User: What surface does this minibinder cover on its target, the tail terminator?

Target: MSTVTLAAQAIAKAALTGVPVSSIVTNDPARFVRITRIGGPRERFLDRARILVECYGSKPSGSPDTGWSETAATTLADAFQAASSGGPWAGLWVTDWSPDSLSDYANPDYPKHARFQFTGTLFVLRS

Starting binder: SIEVYEELYEVAYLSIRESKREGPAAYAFMKAVMRDQFSKQGVPEESHEALIEELKERVMALLAQ

Structure prediction before any mutation:
Amino acid sequence: MSTVTLAAQAIAKAALTGVPVSSIVTNDPARFVRITRIGGPRERFLDRARILVECYGSKPSGSPDTGWSETAATTLADAFQAASSGGPWAGLWVTDWSPDSLSDYANPDYPKHARFQFTGTLFVLRS
Amino acid sequence: SIEVYEELYEVAYLSIRESKREGPAAYAFMKAVMRDQFSKQGVPEESHEALIEELKERVMALLAQ
């Protein structure tokens, strides 16, 4: 059974070719995205999943790449907004995206990376 | 069965109601969703259009309320 997190990962992978997307954060890639479900009600036929998307970027020199991280975050936010124009995503159909916030918020556990993150609600049909 | 049909009706209804699309675009989305659901349930392809039209009629009636 596919989940909203897998659908969100599929959307992100399509928008950022070659960038690792997962629910697990690592230090190894210069550029990666983490997607986690942080809440939202799940009704019988509609999942209103609140998700957090973190875009981590570093330069080849090993310093934070705020430009890439911000561009990645805005690219993904736009991709979530457009997700209902396509699909299915990981076997699921997205009806809407409701954005909430976007922030530049460094993670001290990842000093070599910039982190731009955003939240929103992905509306996914269940059957 | 009636149970399967009523569940598909709810999915069709939500595919339009929860969509930000207008008119024909909303129906195109609903049709794509419903064809996918019918295929997953093993409904013969030759029956899809008739079932979609029936669902469209029910959804239109509900949205007019």
């Amino acid at each position: 059974m596919s989940t909203v997190t897998l659908a969100a990962q599929a959307i992100a992978k399509a928008a950022l070719t070659g960038v690792p997307v997962s629910s697990i954060v690592t230090n190894d890639p210069a550029r990666f995205v983490r997607i986690t479900r942080i809440g939202g009600p799940r009704e019988r036929f509609l999942d209103r999943a609140r998700i957090l998307v973190e875009c981590y970027g570093s330069k080849p020199s090993g310093s934070p790449d705020t430009g890439w991280s911000e561009t990645a975050a805005t690219t993904l936010a736009d991709a979530f907004q457009a997700a209902s124009s396509g699909g299915p995503w990981a076997g699921l159909w997205v009806t809407d995206w409701s954005p909430d916030s976007l922030s530049d918020y460094a993670n001290p556990d990842y000093p070599k990376h910039a982190r731009f993150q955003f939240t929103g609600t992905l509306f996914v049909l269940r059957s | 069965s009636i149970e399967v049909y009523e569940e598909l009706y709810e999915v069709a209804y939500l595919s339009i109601r929860e969509s930000k699309r207008e008119g024909p675009a909303a129906y195109a989305f609903m049709k794509a969703v419903m064809r996918d659901q019918f295929s997953k349930q093993g409904v013969p392809e030759e029956s899809h259009e008739a079932l979609i039209e029936e669902l469209k009629e029910r959804v239109m009636a509900l949205l007019a309320q």

Model: Its two helices cover a largely hydrophobic patch around the target's Phe45, Leu46, Trp93 and Leu125, while the connecting loop reaches a polar edge near target Ser84 and Asp96. All structures and outcomes here come from computation, not experiment.

User: Would the binder's leucine 8 to tyrosine mutant bind the target better or worse than the starting design?

Model: Far better, by prediction, so this mutant becomes the running best. Leu8, in the first helix, has no steady contact, whereas Tyr8 rests against target Phe45 and Leu125, probably because its ring reaches further. The binder shifts, bringing its Val11, Ala12 and Ser15 onto the patch in place of Glu10, Leu14 and Glu18.

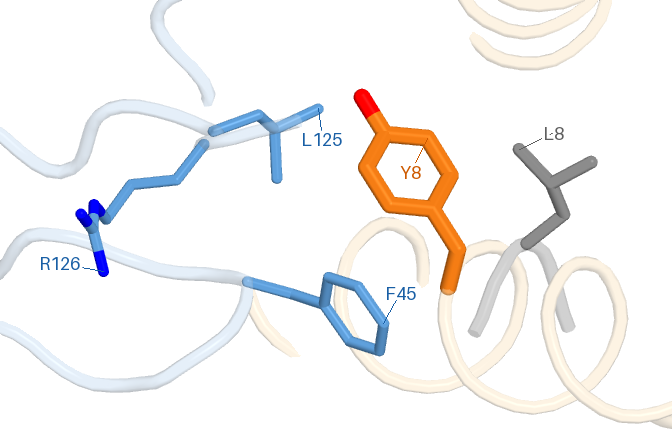
Leucine 8 to tyrosine, with the old side chain gray, the new one orange, and target Phe45, Leu125 and Arg126 blue. The close-ups each come from a single predicted structure, whose polar contacts are dashed; only those that persist from model to model count as bonds in the text.

User: Does tyrosine 8 to isoleucine, with alanine 32 to methionine, reduce affinity?

Model: Yes, predicted affinity falls sharply. In the second helix, Met32 touches target Trp93 as alanine does, but Ile8 loses the ring's contacts and the binder slips back toward its starting arrangement. That implicates the missing ring, without clearing methionine.

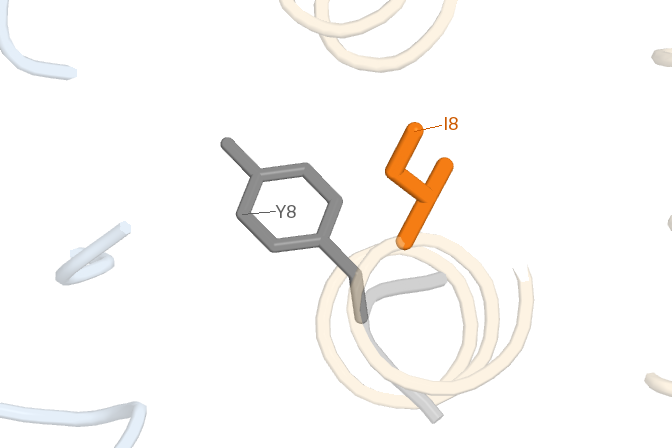
Tyrosine 8 to isoleucine, with no target residue near enough to draw.

User: Is binding lost with serine 15 to tyrosine and alanine 32 to valine?

Model: Yes, modelled binding declines steeply, and no reliable pose emerges. Binder Ser15 fits against target Leu46 and hydrogen-bonds to target Thr95, while Ala32 meets target Trp93. Either site may lack room for a larger side chain.

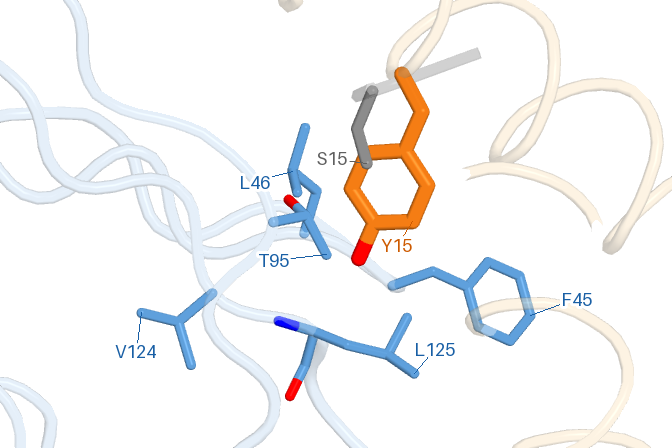
Serine 15 to tyrosine, beside target Phe45, Leu46, Thr95, Val124 and Leu125.

User: Would glutamate 7 to threonine plus aspartate 36 to leucine bind better or worse than the running best?

Model: Far worse, the prediction says. Both positions stay in contact, but Thr7 loses the salt bridge to target Arg44, and Leu36 cannot hydrogen-bond to target Trp93. Binder Tyr8 also leaves target Leu125. Packing alone seems a poor substitute for these polar links.

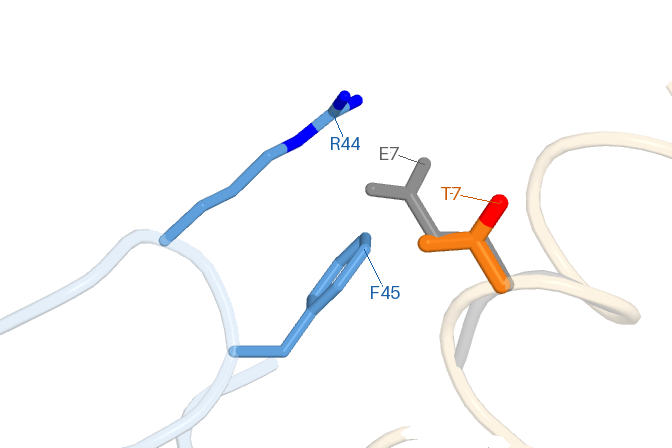
Glutamate 7 to threonine, beside target Arg44 and Phe45.

User: Does isoleucine 16 to arginine, with glutamine 37 to tyrosine, reduce affinity?

Model: No, predicted affinity increases, and both mutations join the running best. In the loop, Ile16 only grazes target Thr95, whereas Arg16 lies against it and hydrogen-bonds to the target's Ser84 backbone. Tyr37 makes fuller contact with target Ser127 than glutamine does. Binder Lys20 also gains hydrogen bonds to target Gln81 and Ser85, while binder Ser15 loses some contact with target Thr95. Either mutation could supply the gain.

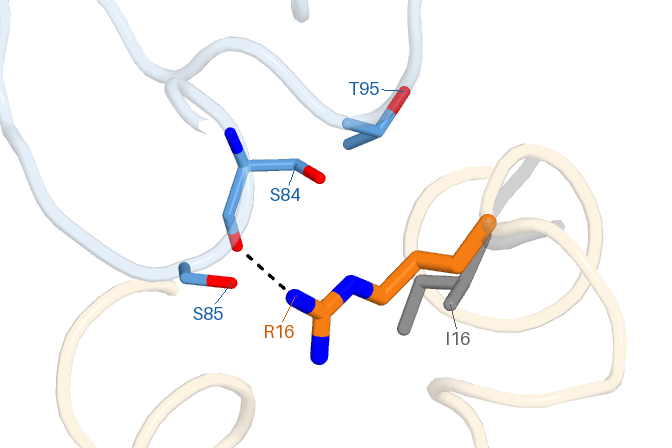
Isoleucine 16 to arginine, beside target Ser84, Ser85 and Thr95.

User: Is binding lost with valine 4 to glutamate?

Model: No, it is predicted to be preserved, and the running best stands. Val4 skims target Arg44 and Phe45, while Glu4 forms a salt bridge with the first and leans on the second. These added contacts bring no evident benefit.

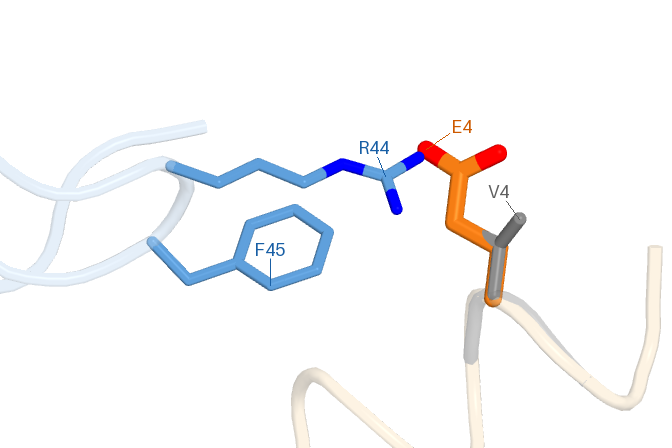
Valine 4 to glutamate, beside target Arg44 and Phe45.

User: Would arginine 16 to serine plus lysine 20 to isoleucine bind better or worse?

Model: Worse, as modelled. Ser16 still touches target Thr95, but the two positions give up their hydrogen bonds to target Gln81, Ser84 and Ser85. Binder Arg17 also lets go of target Asp96 and Trp97, suggesting a wider loosening of the loop.

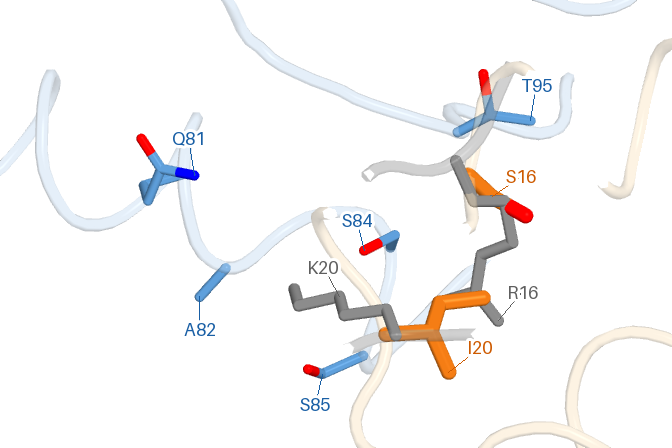
Arginine 16 to serine and lysine 20 to isoleucine, beside target Gln81, Ala82, Ser84, Ser85 and Thr95.

User: Does valine 11 to threonine, with arginine 17 to proline, reduce affinity?

Model: Yes, computed affinity drops greatly, leaving the pose uncertain. Threonine puts a hydroxyl where Val11 meets the nonpolar ring of target Phe45, and proline cannot keep Arg17's salt bridge to target Asp96. This mutant cannot separate the two effects.

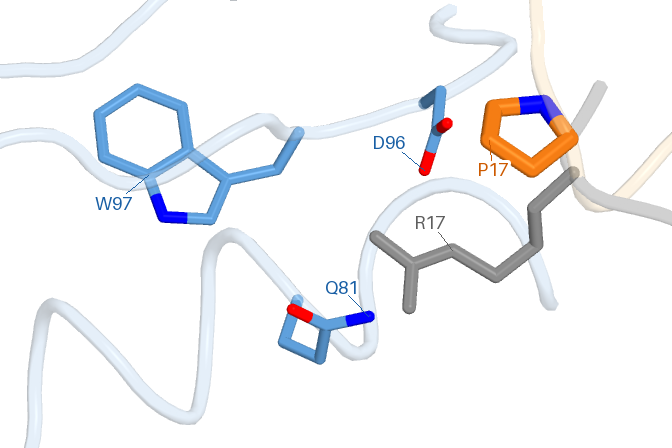
Arginine 17 to proline, overlaid on the earlier pose beside target Gln81, Asp96 and Trp97.

User: Is binding lost with phenylalanine 29 to leucine?

Model: No, predicted binding holds level. Phe29, in the second helix, touches target Trp93 and Thr95. Leu29 keeps the former and adds target Ser85 and Gly86, though binder Val33 leaves target Leu125. A ring appears optional here.

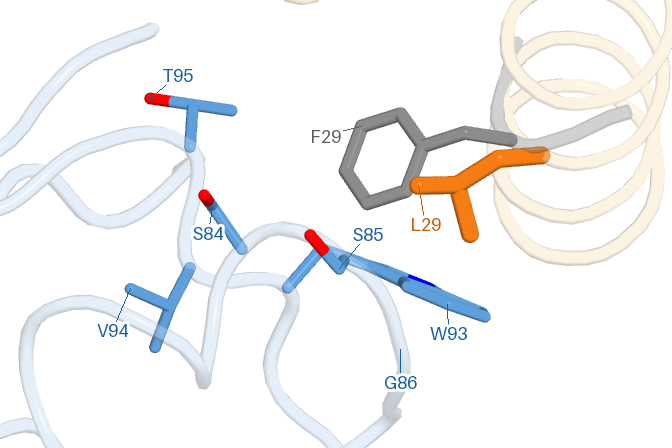
Phenylalanine 29 to leucine, beside target Ser84, Ser85, Gly86, Trp93, Val94 and Thr95.

User: Would the arginine 16 to proline mutant bind better or worse?

Model: It is expected to bind far worse. Pro16 loses arginine's contacts with target Ser84 and Thr95, the binder shifts, and its Arg17 detaches from target Asp96 and Trp97. Proline's constrained backbone may distort the loop.

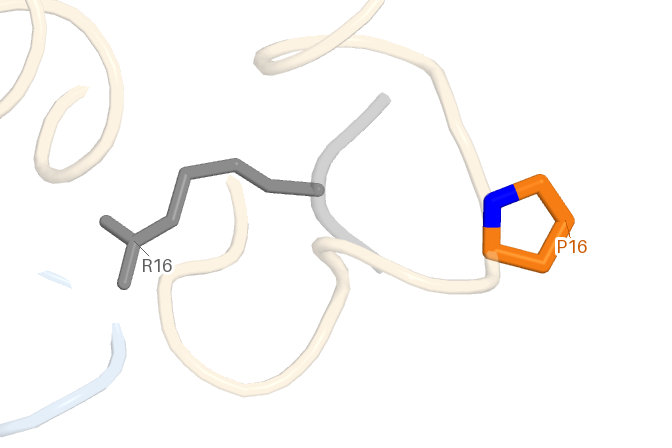
Arginine 16 to proline, with no target residue near enough to draw.

User: Does lysine 20 to glutamine reduce affinity?

Model: No, predicted affinity seems steady. Gln20 still hydrogen-bonds to target Ser84 and Ser85, while binder Arg17 takes over the bond to target Gln81 and releases target Trp97. A neutral polar side chain apparently serves as well as lysine.

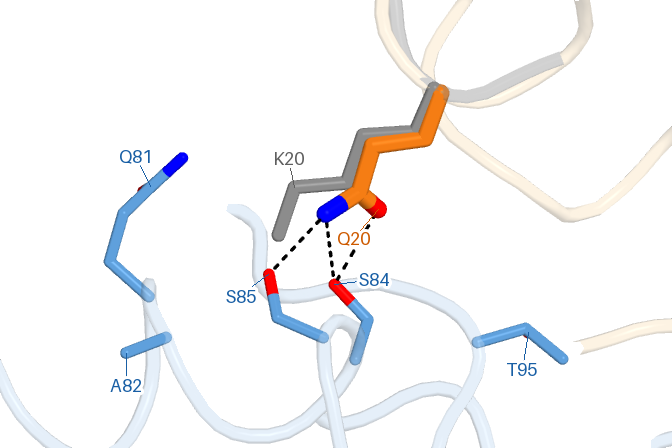
Lysine 20 to glutamine, beside target Gln81, Ala82, Ser84, Ser85 and Thr95.

User: Is binding lost with glutamate 7 to alanine and leucine 14 to aspartate?

Model: Yes, computed binding declines sharply. Ala7 loses the salt bridge to target Arg44, and several loop hydrogen bonds disappear. Neither residue at binder position 14 steadily touches the target, but aspartate is a poor helix former and could unsettle the first helix.

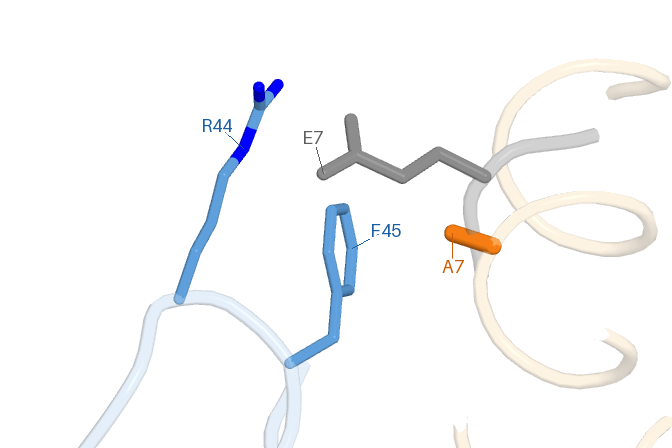
Glutamate 7 to alanine, beside target Arg44 and Phe45.

User: Would tyrosine 8 to phenylalanine plus aspartate 36 to alanine bind better or worse?

Model: Far worse in the prediction, with no trustworthy pose. Tyr8, which lies against target Phe45, Leu125 and Ser127 in the running best, loses its hydroxyl, and Ala36 cannot accept the hydrogen bond from target Trp93. Either loss might be responsible.

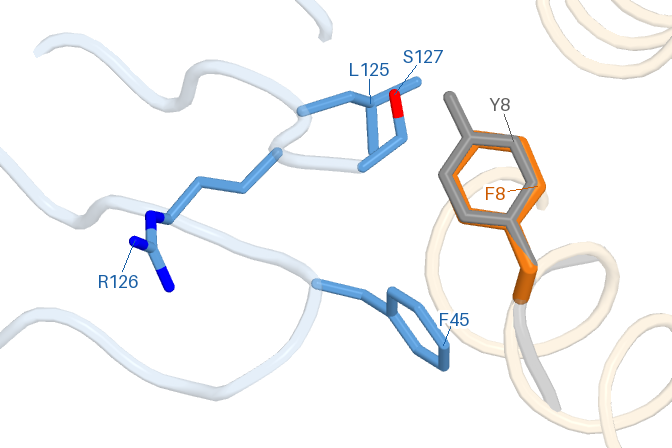
Tyrosine 8 to phenylalanine, overlaid on the earlier pose beside target Phe45, Leu125, Arg126 and Ser127.

User: Does glutamate 7 to arginine, with phenylalanine 29 to tyrosine, reduce affinity?

Model: No, modelled affinity stays about level. Arg7 touches target Phe45 but loses the salt bridge, while Tyr29 keeps the ring contacts and hydrogen-bonds to the target's Val94 backbone. Unless tyrosine compensates, the bridge is dispensable, which casts suspicion on Leu36 and Asp14 in the earlier position 7 mutants.

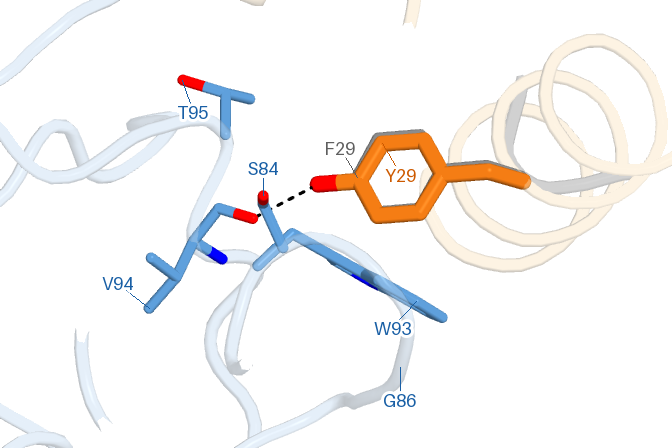
Phenylalanine 29 to tyrosine, beside target Ser84, Gly86, Trp93, Val94 and Thr95.

User: Is binding lost with aspartate 36 to arginine?

Model: Yes, predicted binding declines. Arg36 reaches target Pro88 and the Gly91 backbone and still touches target Trp93, but no longer hydrogen-bonds to it. The tryptophan's ring NH probably favors an acceptor such as aspartate.

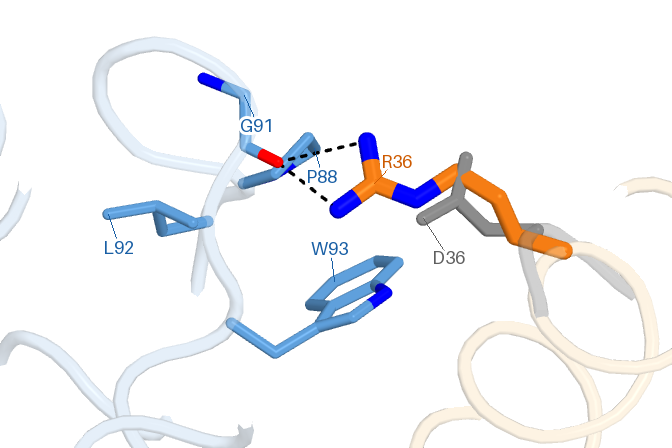
Aspartate 36 to arginine, beside target Pro88, Gly91, Leu92 and Trp93.

User: Would alanine 12 to glycine plus lysine 20 to glutamate bind better or worse?

Model: Far worse, as computed, and its placement is unreliable. Glycine removes the methyl that meets target Leu125 and may weaken the helix. Glutamate, unlike lysine or glutamine, cannot donate side-chain hydrogen bonds to the polar edge. Both are plausible causes.

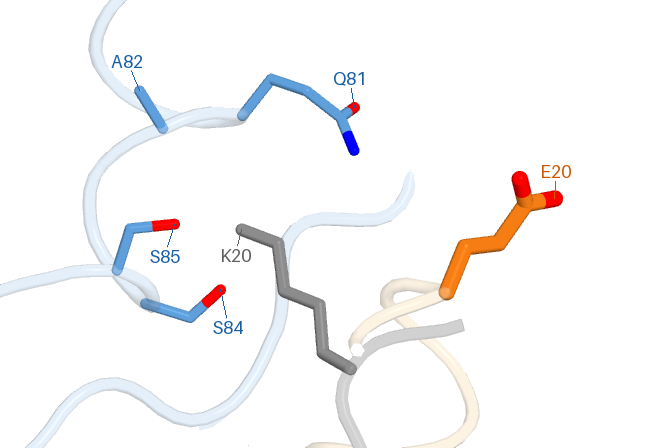
Lysine 20 to glutamate, overlaid on the earlier pose beside target Gln81, Ala82, Ser84 and Ser85.

User: Does lysine 20 to isoleucine, with phenylalanine 29 to tryptophan, reduce affinity?

Model: No, affinity is expected to hold. Ile20 forfeits lysine's hydrogen bonds, but Trp29 adds bonds to the target backbone at Ser84 and Gly86, and binder Arg17 turns toward target Gln81 and Ser84. These may compensate, or Lys20 may simply contribute little.

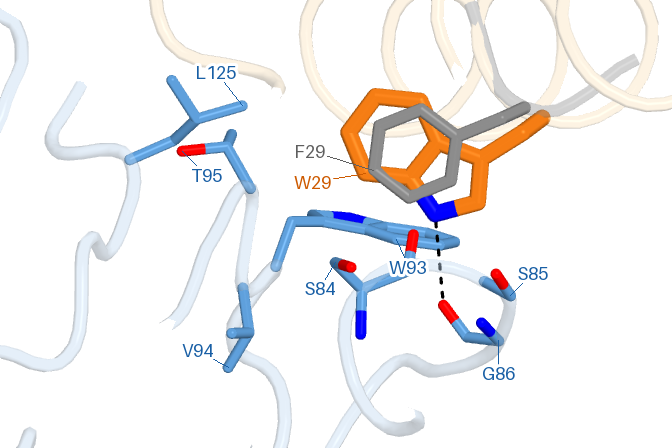
Phenylalanine 29 to tryptophan, beside target Ser84, Ser85, Gly86, Trp93, Val94, Thr95 and Leu125.

User: Is binding lost with tyrosine 37 to tryptophan and lysine 40 to glutamate?

Model: No, modelled binding is preserved. Trp37 covers target Ser127 as tyrosine does. Lys40 only brushes target Gly91, whereas Glu40 hydrogen-bonds to target Ser127, which binder Tyr8 stops touching. This end of the interface seems accommodating.

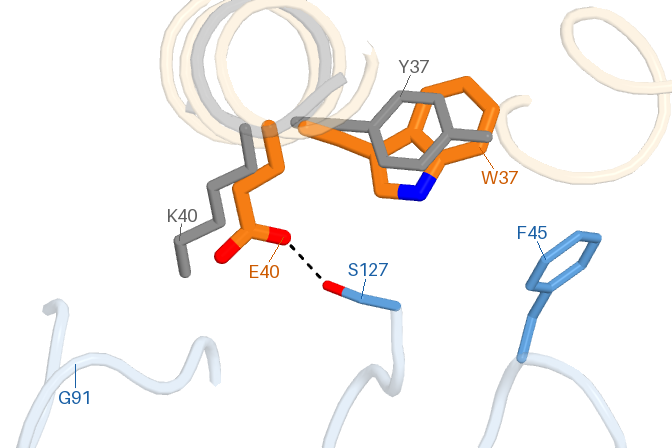
Tyrosine 37 to tryptophan and lysine 40 to glutamate, beside target Phe45, Gly91 and Ser127.

User: Would arginine 17 to proline alone bind better or worse?

Model: Neither; the prediction is about the same. Pro17 stays against target Asp96, without the salt bridge or the hydrogen bond to target Trp97. The earlier collapse therefore probably stems from valine 11 to threonine, alone or in combination with proline.

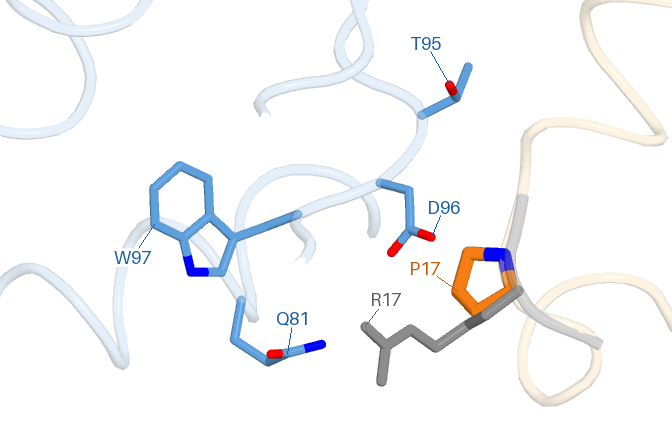
Arginine 17 to proline, beside target Gln81, Thr95, Asp96 and Trp97.

User: Which design is best overall?

Model: It carries leucine 8 to tyrosine, isoleucine 16 to arginine and glutamine 37 to tyrosine. It is predicted to bind far better than the start, with a confidently modelled interface.

Final binder: SIEVYEEYYEVAYLSRRESKREGPAAYAFMKAVMRDYFSKQGVPEESHEALIEELKERVMALLAQ

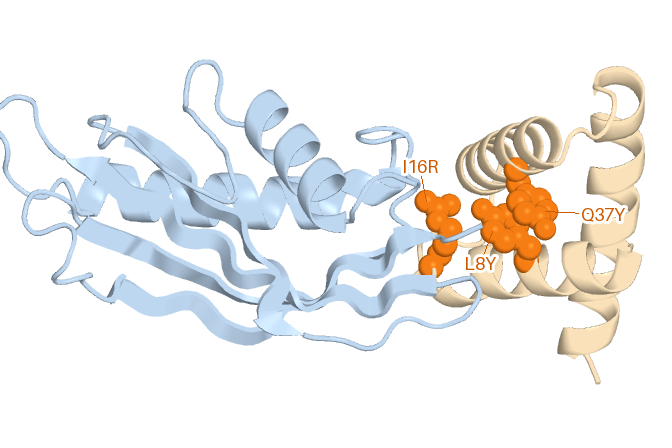
The final complex, with the target pale blue, the binder pale orange and the mutated side chains as orange spheres.

User: What does this target want from a binder?

Model: In the first helix, the predictions favor tyrosine at position 8 against target Phe45 and Leu125, where leucine and isoleucine make no steady contact. Paired mutations also suggest keeping nonpolar Val11, small Ala12 and Ser15, and helix-friendly Leu14. Around target Trp93, they favor a sizeable hydrophobic side chain at binder position 29, a hydrogen-bond acceptor at 36 and, less certainly, alanine at 32. Arginine at 16 and an aromatic ring at 37 are favored together, reaching target Ser84 and Ser127.

Binder positions 4, 7, 17, 20 and 40 tolerate some change, and salt bridges seem to count for little. The predictions argue against proline at 16 and arginine at 36 and, more tentatively, against a polar residue at 11, glycine at 12, bulk at 15 and negative charge at 14 or 20.